Single substitutions in a minibinder against a bacterial HEPN domain protein

The starting design is a 94-residue helical minibinder that rests against a bacterial HEPN domain-containing protein, mainly through its third and fourth helices and the loop between them. All structures and binding effects described here are computed, not measured.

Target sequence: MARLDQKGKRFEFLVGKIDKALDDNYYIEAMALTYSLFEERTYKLLERLNIPRKNGDKIFQCLTYFKDYVMNKKISVMPCKCSSDELTTWLQKEFLDSGLIDKIQIWRNKRNDVTHDLAKQDIDYENLEITAKEGRDYFRKYTALIMELKKMV

Starting binder sequence: DEEDEEDEEDVEGYTEEEIEELLERAQRLLERLIEAEDRGDEERARRLERKIRRIVRRFYRREDVLVRLIDRVIHNADMTFALVELIMEVYAEH

Backbone model:
């Protein structure tokens, strides 16, 4: 497999792997890939916005920090093509008011519950398919917004 | 002692201790795999993949165990992707 030296090519390649898993009905695997990419993108989102986190903080904590910083106007980075107020307003509208961050947090809980349900052999495969596809759809929206953010900061 | 005699390993009857040891080994192998790939050491990467695949194959019928392995590495996207690809390859063999 070619080394993924460029972020854009790496993400395109990895998103393709999620789609392949879904096409083959490997929903648990698709969710695992999606979760891991959510977390990686969230770490980079915090870093780009200079939002601190501790080592070991997981996606739940990181999304909570992001929401807090946007809601309380604590974002301090200097954007290259807009004011800091315009950046904060855009973040509020596109990530928070849209419900996207809350949906990702809910999805994260559903994915974690799948592990518990599988260990009990109590898994609902119809719900599993729905959850896997929701995660992939939320991830596409999230990634598109992060790519747009990269143009501003 | 005698209960270990003449055992044919068929993935059945792993103790929890044996499972944890194999999961820890697989995680370490995944870490080394990513390091080898980052260095461009393709021969070492292929050898490590084979070792990881053998462990995954032992748990083909134990999806709960494979998910535990996923959870061990899920915070590193490169390890997660390598592991999931190996899992899907093993599933495709069956």
């Amino acid at each position: 497999m070619a080394r993924l030296d460029q972020k854009g090519k790496r993400f395109e390649f990895l998103v393709g792997k999620i789609d392949k898993a879904l096409d083959d009905n490997y929903y648990i695997e698709a969710m695992a890939l999606t979760y891991s990419l959510f977390e990686e993108r969230t770490y980079k989102l915090l870093e780009r916005l200079n939002i601190p986190r501790k080592n070991g903080d997981k996606i739940f904590q990181c999304l909570t920090y992001f929401k807090d910083y946007v809601m309380n106007k604590k974002i301090s980075v200097m954007p290259c093509k807009c004011s800091s107020d315009e950046l904060t307003t855009w973040l509020q509208k596109e990530f928070l008011d849209s419900g996207l961050i809350d949906k990702i947090q809910i999805w994260r809980n559903k994915r974690n519950d799948v592990t518990h349900d599988l260990a009990k052999q109590d898994i609902d495969y119809e719900n599993l398919e729905i959850t896997a596809k929701e995660g992939r759809d939320y991830f596409r929206k999230y990634t598109a917004l992060i790519m747009e953010l990269k143009k501003m900061v | 002692d005698e209960e270990d005699e003449e055992d044919e390993e068929d993935v059945e009857g792993y103790t929890e201790e044996e499972i944890e040891e194999l999961l820890e080994r697989a995680q370490r192998l995944l870490e080394r795999l990513i390091e080898a790939e980052d260095r461009g050491d393709e021969e070492r990467a292929r050898r490590l993949e084979r070792k990881i695949r053998r462990i995954v194959r032992r748990f083909y019928r134990r999806e709960d165990v494979l998910v535990r392995l996923i959870d061990r590495v899920i915070h590193n996207a490169d390890m997660t992707f390598a592991l999931v690809e190996l899992i899907m390859e093993v599933y495709a063999e069956h």

The binder's fourth helix lies along a largely nonpolar stretch of the target that includes L14, A21, Y26, A32 and L33. Its third helix meets target R111, T115 and L118, and the loop reaches target Y35, E39 and K58. Each round makes one substitution in the running best, initially the starting design.

Round 1 tests F81P, and the variant's affinity for the target is estimated to be far lower than that of the running best. Binder F81, in the fourth helix, packs against target L14, K17, L33 and L37. With proline, no reliable binding pose emerges. Losing the large ring and a helical backbone hydrogen bond could both contribute.

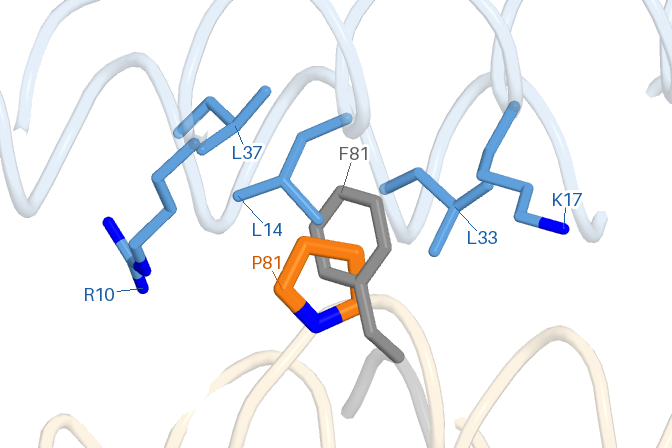
F81P overlaid on the earlier pose near target R10, L14, K17, L33 and L37, with the old side chain gray, the new one orange and target residues blue. Only one of the repeated predictions is pictured each time, with dashes for its possible hydrogen bonds; a bond that most other predictions lack is treated as absent in the text.

If the binder is given Y91F in round 2, it will likely bind the target much worse. Binder Y91, late in the fourth helix, lies against target Y26, whereas the variant cannot be placed with confidence. Only a hydroxyl is removed, which suggests that this polar group matters, although the starting contacts do not show why.

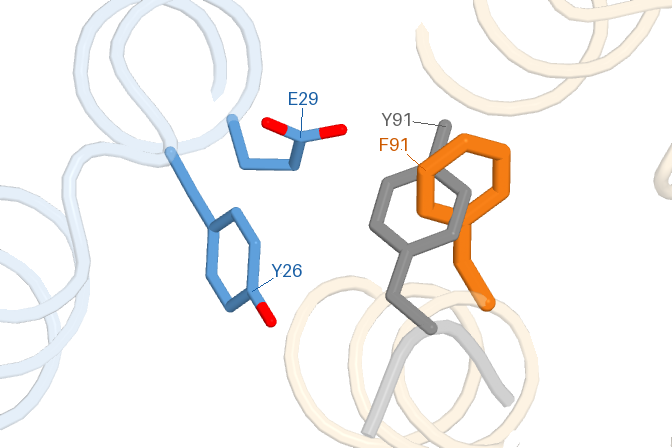
Y91F overlaid on the earlier pose, with target Y26 and E29.

Round 3, M88E, is predicted to be a large regression from the running best. Binder M88 extends from the fourth helix to target A21, Y26 and E29, and glutamate leaves the pose uncertain. A carboxylate is probably costly to bury there, particularly beside the acidic E29.

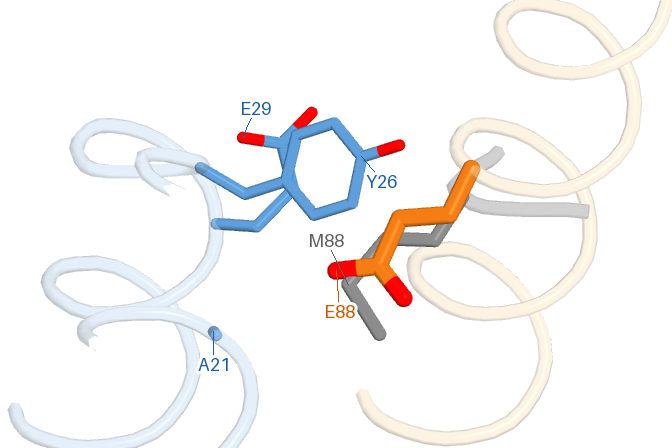
M88E with target A21, Y26 and E29.

In round 4, the D64P variant's predicted affinity is higher than that of the running best. Binder D64, in the third helix, only grazes target L118 and A119, and proline grazes just L118. Elsewhere, binder Y91 gains packing with target E29, and binder E63 is no longer close to that like-charged residue. Proline may help indirectly, by stiffening the backbone near the start of the helix. D64P is carried forward.

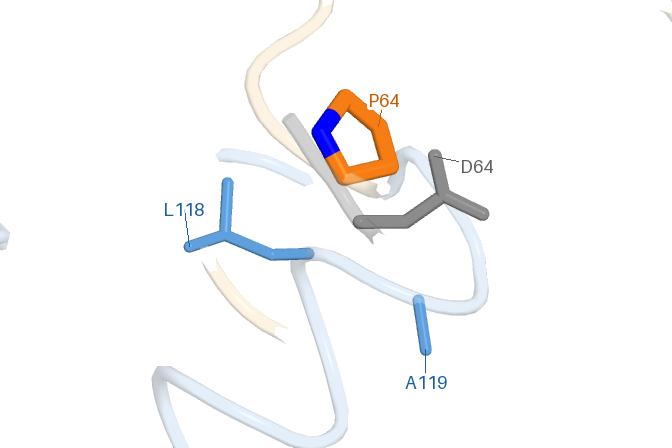
D64P with target L118 and A119.

The D78Y variant of round 5 is estimated to bind far more weakly than the running best. Binder D78, in the fourth helix, pairs with target R10 in the starting design but has no stable partner in the running best. Tyrosine yields no dependable pose. The current contacts do not explain this, though the added bulk or the lost charge may be responsible.

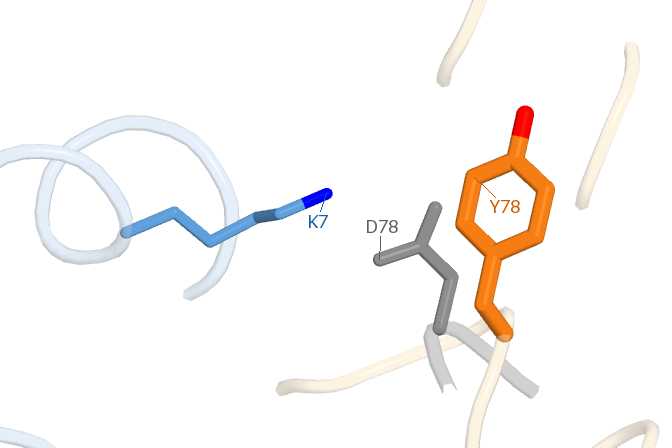
D78Y overlaid on the earlier pose, with target K7.

Given L33E in round 6, the binder will likely bind much worse. Binder L33, in the first helix, only brushes target R3, and glutamate makes no lasting contact. The pose shifts, and the binder loses the salt bridge from its E37 to target R3, along with hydrogen bonds from its A77 backbone to target S36 and its Y91 to target E29. The new charge may disturb the binder's own helix packing.

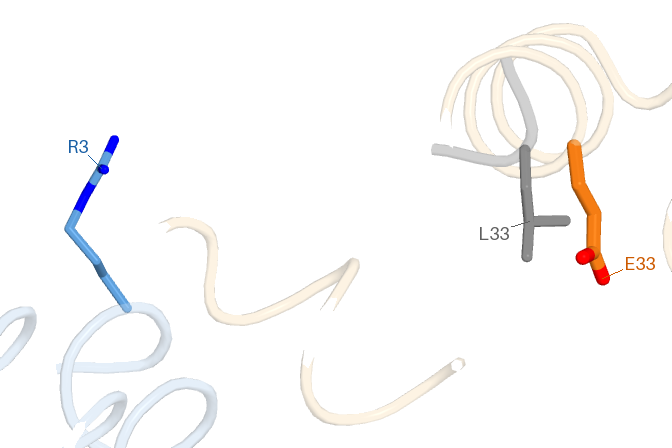
L33E with target R3.

Round 7 introduces I70H, a large predicted step down from the running best. Binder I70, in the third helix, sits against target A32, and the histidine variant has no well-defined pose. A polar ring is presumably a poor replacement for an aliphatic side chain facing an alanine methyl group.

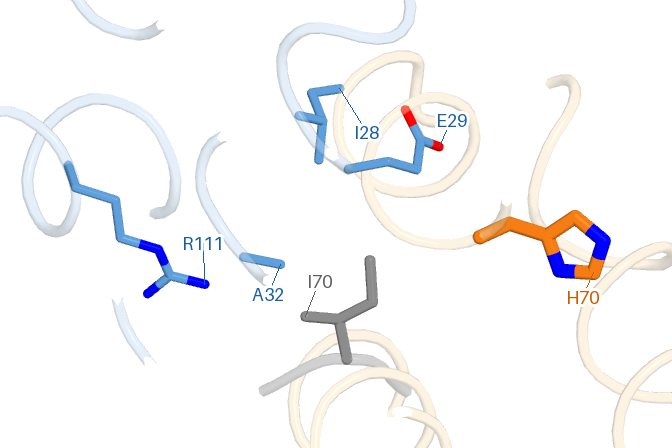
I70H overlaid on the earlier pose, with target I28, E29, A32 and R111.

With E49Q in round 8, computed affinity is lower than that of the running best. Binder E49, in the second helix, forms a salt bridge with target R3, while neutral glutamine merely skims target M1. The hydrogen bond to target S36 also passes from the backbone of binder A77 to binder T80. The lost charge pair is the simplest explanation.

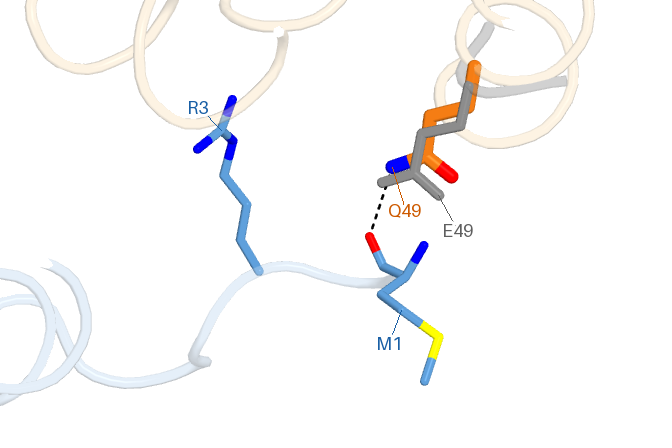
E49Q with target M1 and R3.

In round 9, the A82W variant's affinity is estimated to fall far below that of the running best. Binder A82, in the fourth helix, packs against target R3, and tryptophan meets target M1 instead. Binder M88 loses contact with target A21, and the hydrogen bonds from binder A77 and Y91 to target S36 and E29 disappear. The large ring may keep the helix from seating closely.

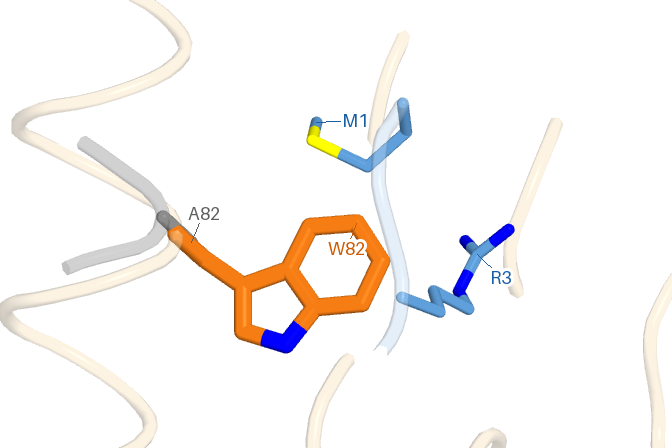
A82W with target M1 and R3.

If the binder is given D71E in round 10, it will likely bind the target better. Binder D71, in the third helix, forms a salt bridge with target R111. Glutamate keeps it and also packs against target T115, although binder V67 loses its T115 contact and binder A77 its backbone hydrogen bond to target S36. The extra methylene plausibly lets one side chain serve both target residues. D71E joins D64P in the running best.

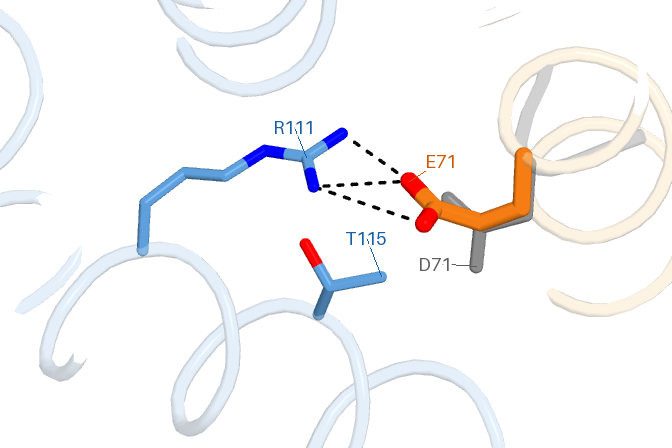
D71E with target R111 and T115.

Round 11, I74Y, brings a steep predicted decline from the running best. Binder I74, in the loop, nestles against target A32, Y35 and R111, and its backbone hydrogen-bonds to target S36. No credible pose is found with tyrosine, which is probably too long for a space that suits a compact, branched side chain.

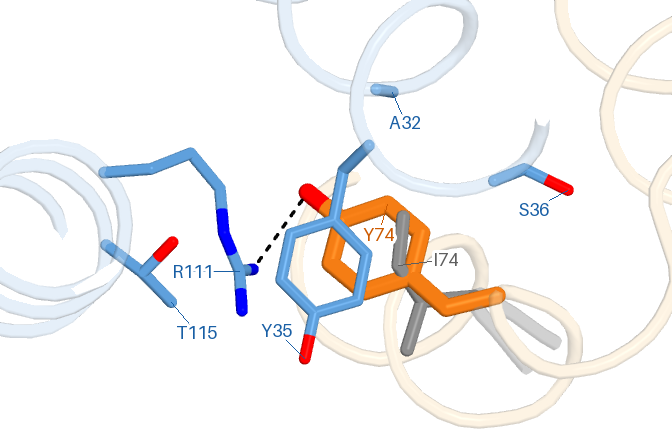
I74Y with target A32, Y35, S36, R111 and T115.

For H75Y in round 12, modelled affinity is far lower than for the running best. Binder H75, also in the loop, hydrogen-bonds to target E39 and packs against E39 and K58. The tyrosine variant cannot be positioned reliably. Its hydroxyl can donate a hydrogen bond, but likely lies too far out to reproduce the histidine's geometry.

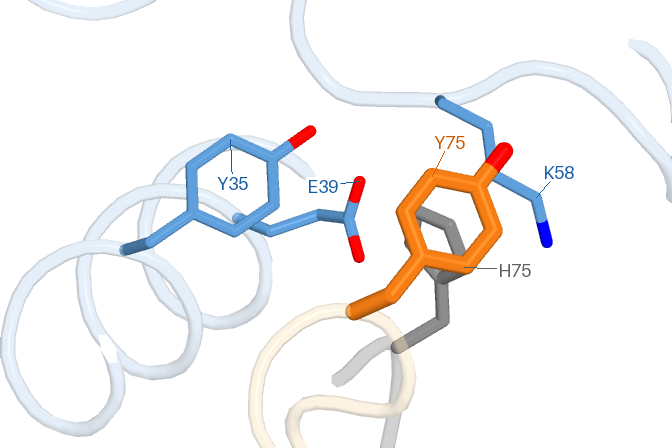
H75Y overlaid on the earlier pose, with target Y35, E39 and K58.

Round 13 tests H75E, which is estimated to bind much more weakly than the running best. The histidine's contacts with target E39 and K58 again give way to an uncertain pose. Glutamate could attract K58, but would be expected to repel E39. Together, the two variants suggest that the site needs both histidine's size and its ability to donate a hydrogen bond.

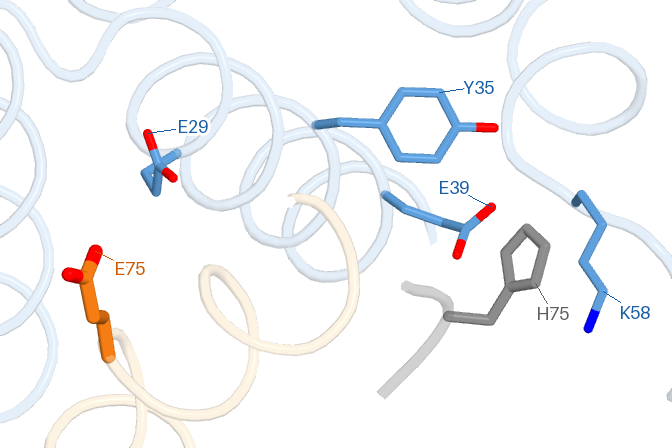
H75E overlaid on the earlier pose, with target E29, Y35, E39 and K58.

Given E85R in round 14, the binder will likely hold the target far less tightly. Binder E85, in the fourth helix, forms a salt bridge with target K17, whereas arginine finds no consistent partner. The pose moves, and binder A77 stops packing against target S36. Losing the attraction to K17 is the probable cause, perhaps compounded by repulsion.

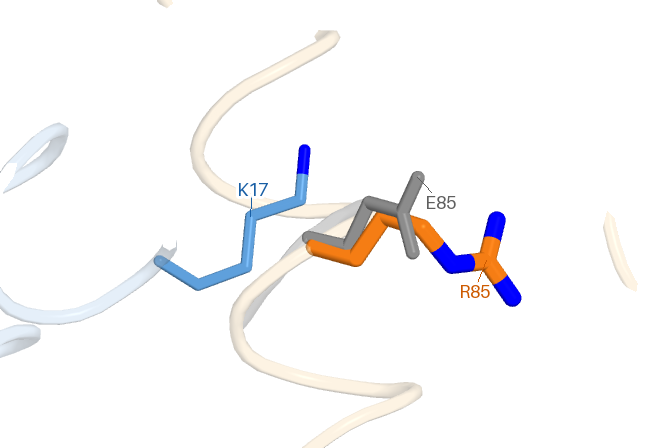
E85R with target K17.

Round 15, E63L, is a predicted improvement on the running best. Binder E63, in the third helix, by now makes only glancing contact with target I123. Leucine packs against target L118, and binder F81 adds a contact with target I18. A nonpolar side chain appears to suit the neighboring leucine better than a carboxylate does. E63L is retained alongside D64P and D71E.

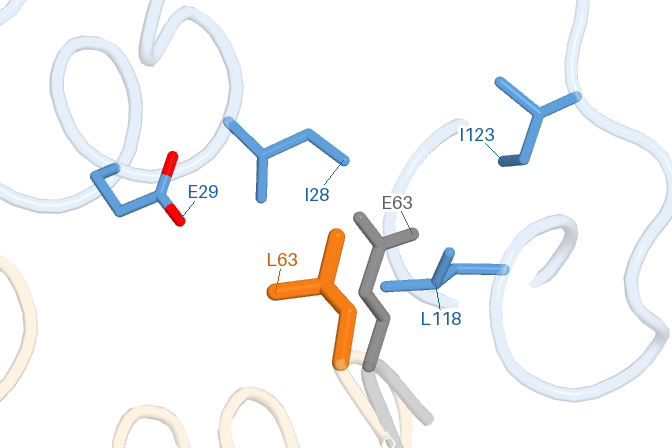
E63L with target I28, E29, L118 and I123.

In round 16, the E85F variant's predicted affinity is far below that of the running best. Phenylalanine packs against target K17 but cannot form the glutamate's salt bridge. Binder I74 gains a backbone hydrogen bond to target S36, while binder L63 and F81 lose their contacts with target L118 and I18, respectively. Since both arginine and a neutral ring fare poorly, the negative charge is probably what counts.

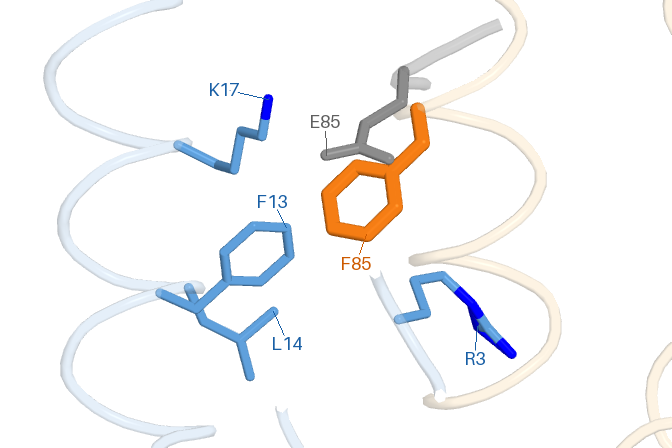
E85F with target R3, F13, L14 and K17.

The T80I variant of round 17 is estimated to have much lower affinity than the running best. Binder T80, in the fourth helix, rests against target S36, and isoleucine leaves the complex without a trustworthy pose. Isoleucine is larger and lacks a hydroxyl, and either difference could be unfavorable beside a small polar serine.

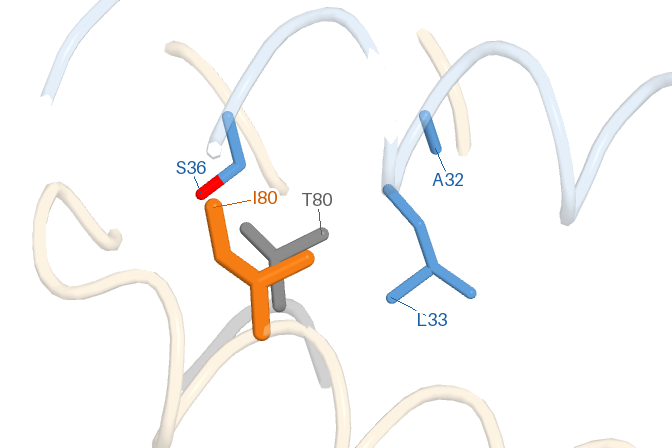
T80I with target A32, L33 and S36.

If the binder is given E71H in round 18, it will likely bind far worse. Binder E71 pairs with target R111 and packs against target T115, but no convincing pose survives with histidine. Aspartate and glutamate both support the salt bridge, so the missing negative charge is the likely reason.

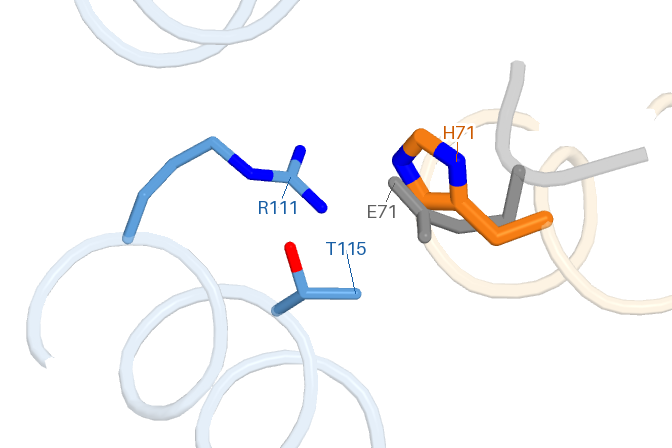
E71H overlaid on the earlier pose, with target R111 and T115.

The best design overall is E63L+D64P+D71E. It is predicted to bind far better than the starting design, and its interface is modelled with confidence.

Final binder sequence: DEEDEEDEEDVEGYTEEEIEELLERAQRLLERLIEAEDRGDEERARRLERKIRRIVRRFYRRLPVLVRLIERVIHNADMTFALVELIMEVYAEH

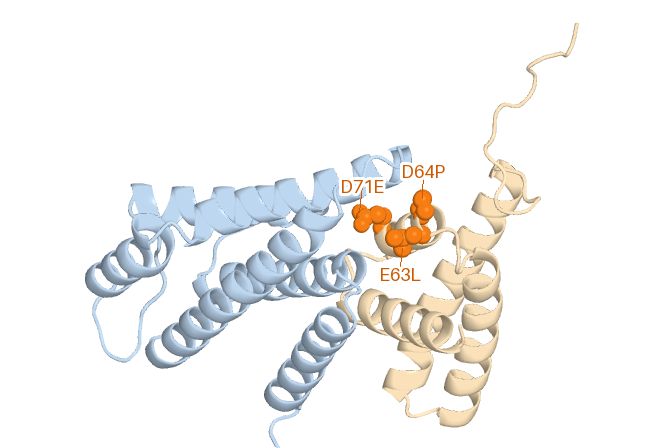
The final complex, with the target pale blue, the binder pale orange and the side chains that differ from the start as orange spheres.

The predictions favor a binder with nonpolar side chains across the core of the site. Binder F81 covers target L14, K17, I18, L33 and L37, and binder M88 meets A21 and Y26. Binder V84, which is never varied, lies against target E29 and L33. Aliphatic residues suit binder positions 70 and 74 near target A32, and position 63 beside target L118, with proline favored over aspartate at 64.

Around this core, the predictions favor specific polar partners. Binder E71 and E85 supply acids for target R111 and K17, with glutamate preferred to aspartate at 71. Binder D78 pairs with target R10 in the final design, and an acid at binder position 49 is favored near target R3. Binder H75 and Y91 hydrogen-bond to target E39 and E29, respectively, and the small binder T80 fits against target S36. The changes to avoid are removing these charges or hydrogen-bond donors, adding bulk at binder positions 74, 75, 78, 80 or 82, putting proline at 81, and placing an acid at binder positions 33, 75 or 88.